Q: Which surface does this minibinder cover on its target, bacterial single-stranded DNA-binding protein?

Target: MAGINKAILIGYLGADPEIRYTGSGMAVANFRIATTENWTNKNGERETRTEWHRIVAFGKLAEICGEYLHKGKQVYVEGRIQNRTWEDKDGNKRYITEIVATTLKMLGAPPSGGEAKELTVSPDEAIPPEEDDIPF

Starting binder: SEEELEIQAAQMKSFYLWHMSLVSENPISEELFDRMEDLQWSDELFDSLDGLSAAEFEATLAEYKQEFKEMVEAEQ

A: It lies across a face of beta strands and their adjoining loops, where exposed hydrophobic side chains sit among charged ones. All structures and binding outcomes here come from computation, and none is an experimental measurement.

Q: The starting binder is the first parent. What does the mutation E2->R do in its first helix?

A: Predicted affinity falls. E2 has no stable target partner, and the candidate cannot be placed reliably, so contacts offer no explanation.

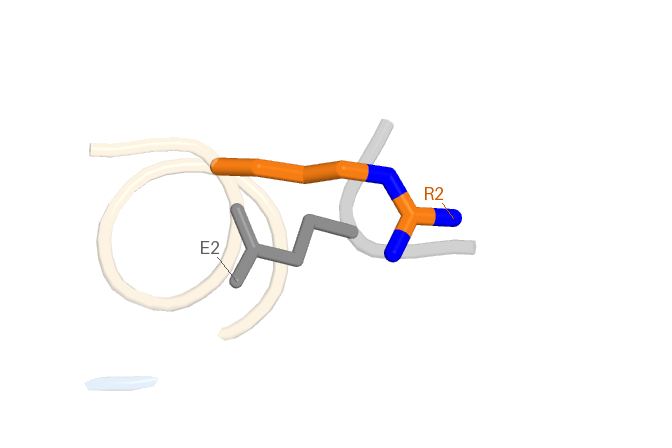
E2->R overlaid on the parent's pose, with the old side chain gray and the new one orange; target residues, blue in other close-ups, are too distant to appear. Each close-up shows one of several predicted models, with close polar atoms joined by dashes; the description keeps to bonds found in a majority of the models.

Q: What about G51->L, in a binder loop?

A: It is predicted to bind worse. G51 grazes target S24, while leucine leaves the binding arrangement uncertain. The loop may need glycine's flexibility or small size.

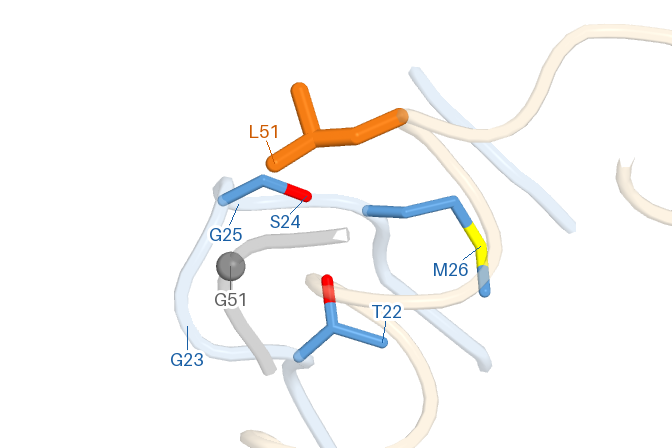
G51->L overlaid on the parent's pose, beside target T22 through M26.

Q: And F33->W, in helix 2?

A: This candidate underperforms in silico. F33 rests against target W86, and no dependable pose emerges with tryptophan, perhaps because the larger ring does not fit.

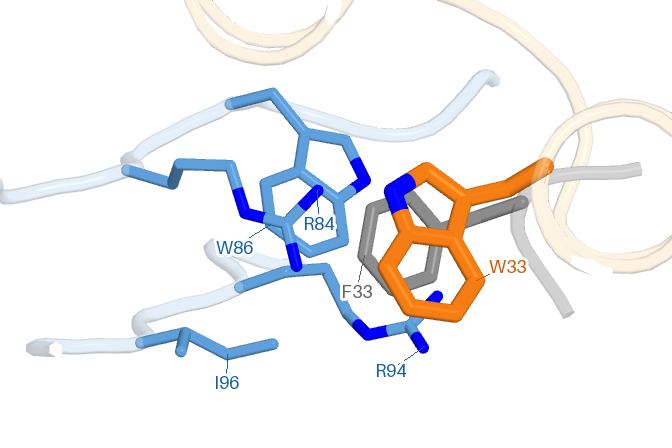
F33->W with target R84, W86, R94 and I96.

Q: Suppose E2->R comes with E75->D, in helix 4?

A: The pair is predicted to be harmful. E75 lies against target K89 and hydrogen-bonds to it through its own backbone. The candidate's placement is unclear, and since E2->R alone already underperforms, the shorter acid cannot be singled out.

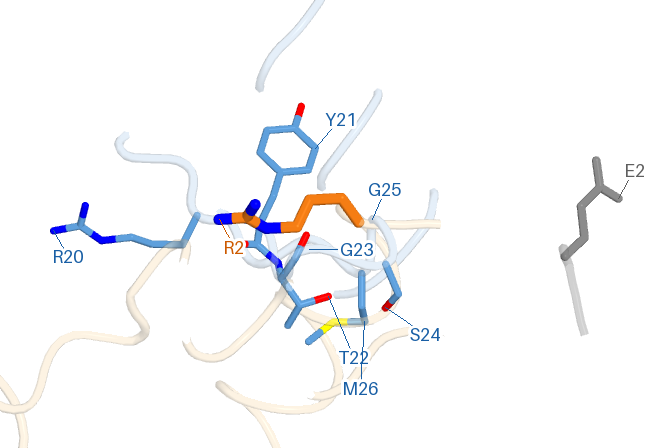
E2->R overlaid on the parent's pose, with target R20 through M26.

Q: How do the binder mutations S24->N, in helix 1, and Q40->M, in helix 2, fare together?

A: The candidate is predicted to bind better and becomes the parent. Binder S24 only brushes target R84, T85 and W86, whereas asparagine's longer amide hydrogen-bonds to the backbone of target N83 and T85. Position 40 has no lasting contact before or after. The new bonds may contribute, but neither mutation is isolated.

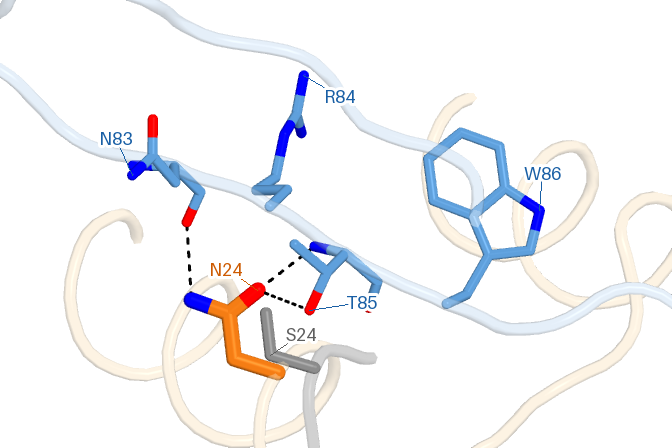
Binder S24->N with target N83 through W86.

Q: What does E2->R do on this parent?

A: Here predicted affinity rises, and the mutation is kept. Where glutamate has no steady partner, arginine forms a salt bridge with E63 on a target helix. That apparently outweighs the nearby positive charge of target K60 and the loss of binder Y16's contact with target V56. A mutation's effect can evidently depend on the rest of the binder.

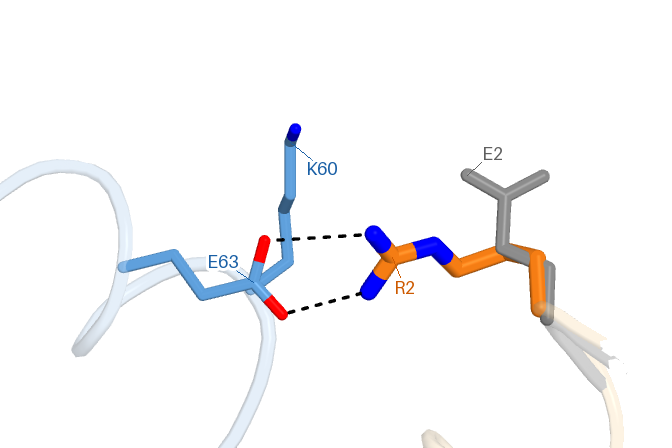
E2->R with target K60 and E63.

Q: And A9->V, further along helix 1?

A: A weaker binder is expected. Valine keeps alanine's packing against target M26 and F58 and adds G59. Other contacts appear too, but binder E6 loses its hydrogen bond to the backbone of target K60. The branched side chain may nudge the helix out of position.

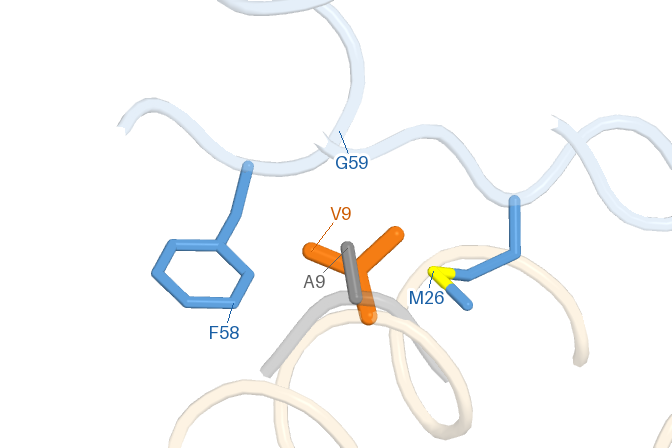
A9->V with target M26, F58 and G59.

Q: What happens with F33->M in helix 2 plus F46->L in helix 3?

A: Predicted affinity falls sharply. In the parent, F33 nestles against target R84, W86 and I96, and F46 against target R20 and V28. The candidate has no convincing placement. Flat rings may suit these patches better than aliphatic chains, though each mutation's share is unknown.

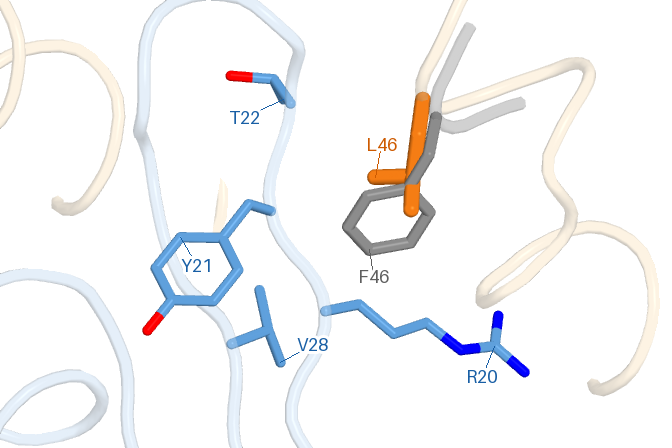
F46->L with target R20, Y21, T22 and V28.

Q: How about R2->S?

A: It is predicted to bind worse. Short, neutral serine gives up the salt bridge to target E63, supporting the idea that this bridge matters. Binder E6 meanwhile trades its hydrogen bond to the backbone of target K60 for a salt bridge, apparently without compensating.

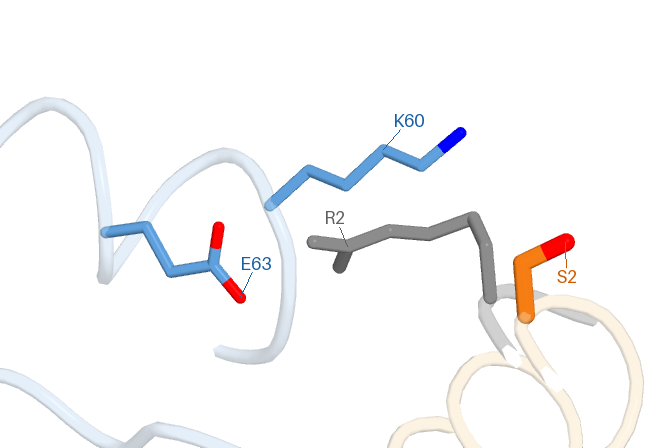
R2->S with target K60 and E63.

Q: What follows from D50->N, in a binder loop?

A: The mutation is predicted to be harmful. Aspartate hydrogen-bonds to the backbone of target G23 and S24; asparagine keeps only the G23 contacts. A carboxylate may hold this target loop better than a neutral amide, even though binder Q8 and L49 gain contacts nearby.

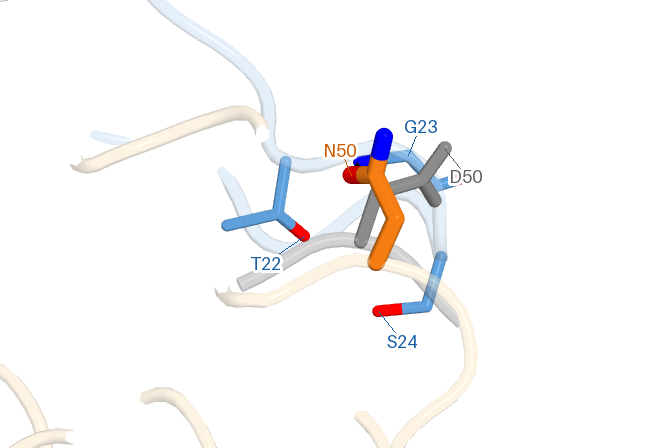
D50->N with target T22, G23 and S24.

Q: And E37->I in helix 2, with L49->E in a loop?

A: This is expected to be a much weaker binder. Isoleucine cannot make E37's salt bridge to target R84, and glutamate puts a charge where L49 skims target T22. With no trustworthy pose, the missing bridge is a plausible cause, but either mutation could be responsible.

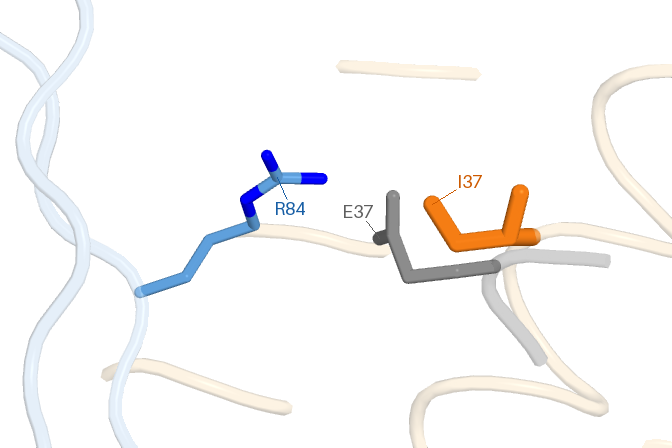
E37->I overlaid on the parent's pose, with target R84.

Q: What does Y16->A do in helix 1?

A: It is predicted to bind far worse. Tyrosine packs against target F58 and hydrogen-bonds to target R84 and E98, jobs suited to a ring tipped with a hydroxyl. Alanine hardly reaches F58 and supplies neither bond.

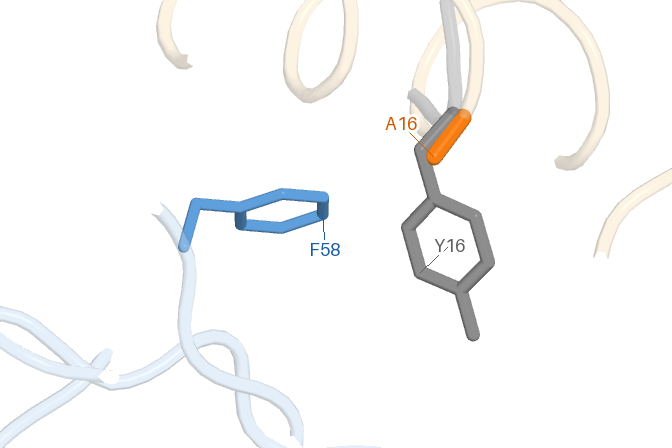
Y16->A with target F58, the parent overlaid on the candidate's pose.

Q: And E6->Y, in the same helix?

A: The candidate underperforms in silico. Glutamate's hydrogen bond to the backbone of target K60 disappears, and tyrosine finds no consistent partner. Extra packing by binder Y16, W41 and F57 seems not to repay the loss.

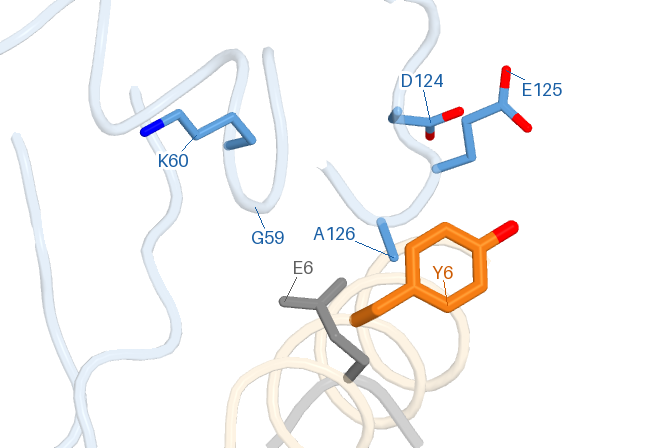
E6->Y with target G59, K60 and D124 through A126.

Q: How does F46->K turn out?

A: Predicted affinity falls steeply, and the binder's position becomes uncertain. Lysine removes the ring that lies against target R20 and V28, and its positive charge probably suits neither the arginine nor the hydrophobic valine.

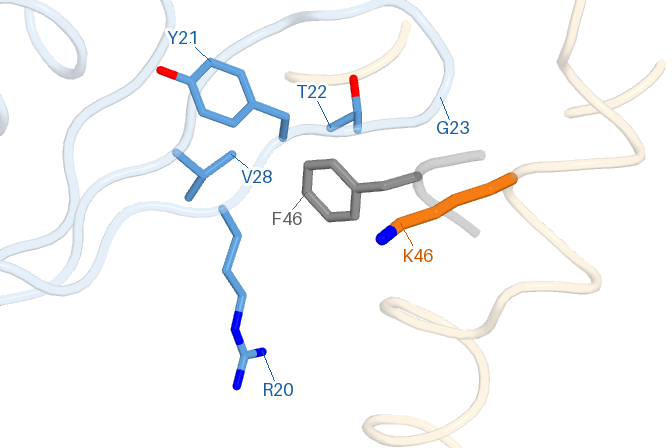
F46->K with target R20 through G23 and V28.

Q: What about Y16->I?

A: It is predicted to be very harmful, leaving no reliable pose. Isoleucine is hydrophobic but has neither a ring for target F58 nor a hydroxyl for target R84 and E98. Taken with alanine, this suggests that a nonpolar side chain is not enough here.

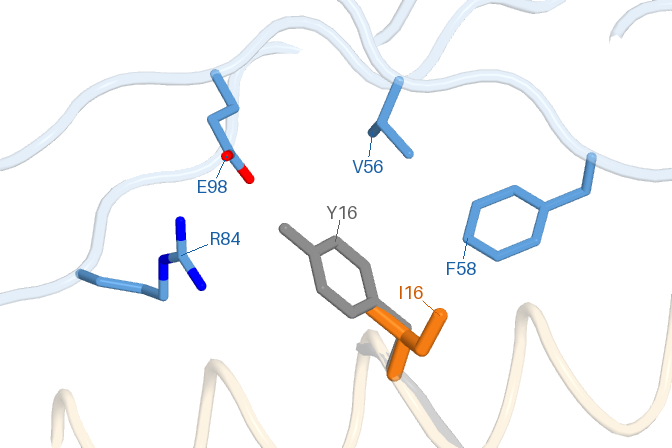
Y16->I overlaid on the parent's pose, with target V56, F58, R84 and E98.

Q: And S42->W, between helices 2 and 3?

A: A far weaker binder is expected. Serine makes only glancing contact with target R20, and the candidate cannot be positioned with confidence. Tryptophan might crowd this short turn, where binder W41 and D43 both engage that arginine.

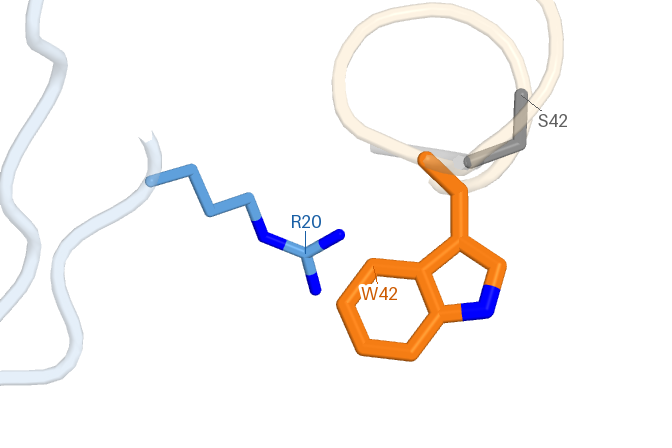
S42->W overlaid on the parent's pose, with target R20.

Q: What if R2->S is paired with V23->I, both in helix 1?

A: Together they are predicted to bind worse. Isoleucine settles against target R84, where valine only brushes target T85, but serine again forfeits the bridge to target E63. R2->S underperforms alone, so isoleucine's own effect remains open.

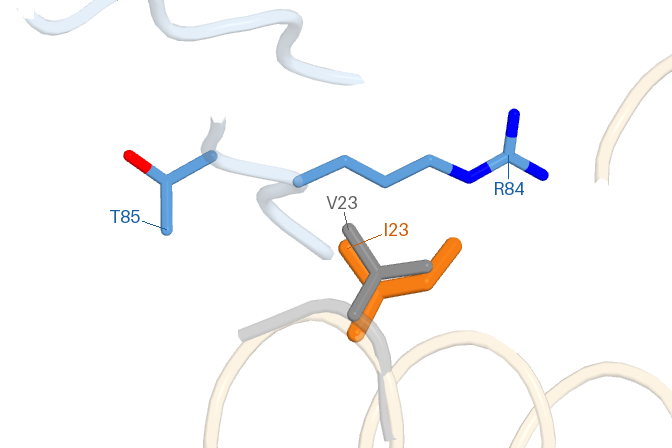
V23->I with target R84 and T85.

Q: How does N24->E compare with the parent?

A: Predicted affinity is about the same, and the parent keeps N24. Glutamate loses the hydrogen bonds to the backbone of target N83 and T85 and scarcely meets either residue. Those bonds therefore look dispensable here, which cautions against crediting them with the earlier gain.

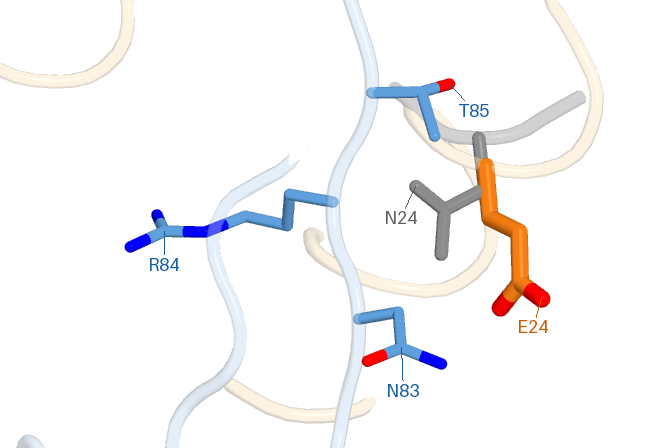
N24->E with target N83, R84 and T85.

Q: And H19->Y, also in helix 1?

A: It outperforms the parent in silico and is carried forward. Both rings only graze target R84, so direct contact does not explain the gain. Elsewhere, binder E6 gains packing with target K60, Y16 with target V56, and Q8 hydrogen-bonds to target S24. Binder M20 leaves target R84, and N24 loses its bonds to the backbone of target N83 and T85. The helix may be sitting a little differently.

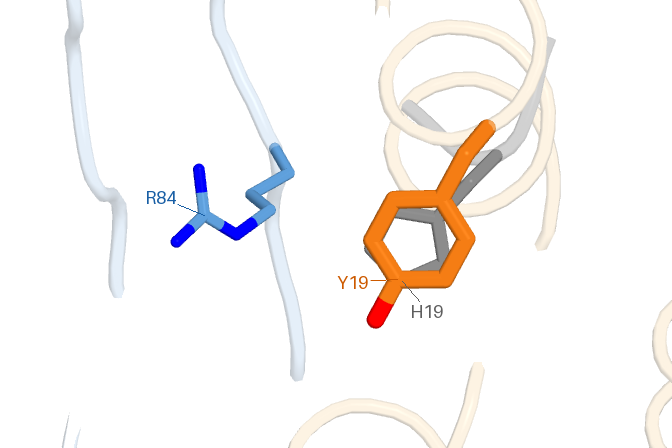
H19->Y with target R84.

Q: Which candidate is best overall?

A: The one carrying E2->R, H19->Y, S24->N and Q40->M. It is predicted to bind far better than the starting binder, with a confidently modelled interface.

Its sequence: SREELEIQAAQMKSFYLWYMSLVNENPISEELFDRMEDLMWSDELFDSLDGLSAAEFEATLAEYKQEFKEMVEAEQ

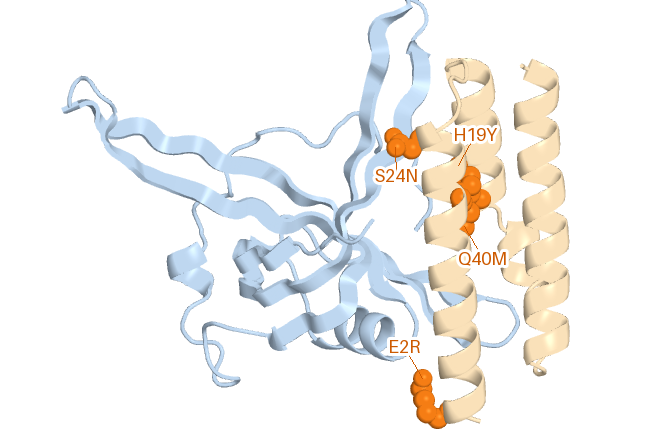
The final complex, with the target pale blue, the binder pale orange and side chains that differ from the start as orange spheres.

Q: So what does this target want from a binder?

A: The predictions favor a helix laid over target M26, F58 and V100, packed through binder L5, A9, M12, K13 and L17. Position 9 does better small, and position 16 as tyrosine, which combines packing with hydrogen bonds to target R84 and E98. Phenylalanine is favored at 33, against target R84 and W86, and at 46, against target R20 and V28.

Around this core, they favor matched polar groups: binder R2 for target E63, E37 for target R84 and D43 for target R20, plus acids at 6 and 50, beside target K60 and G23. Tyrosine is preferred to histidine at 19 for unclear reasons, while 24 accepts asparagine or glutamate.

They argue against extra bulk at binder positions 9, 33, 42 and 51, and against removing the charges at 2, 6 and 50. The largest predicted losses come from replacing Y16 or F46, putting tryptophan at 42, or combining E37->I with L49->E.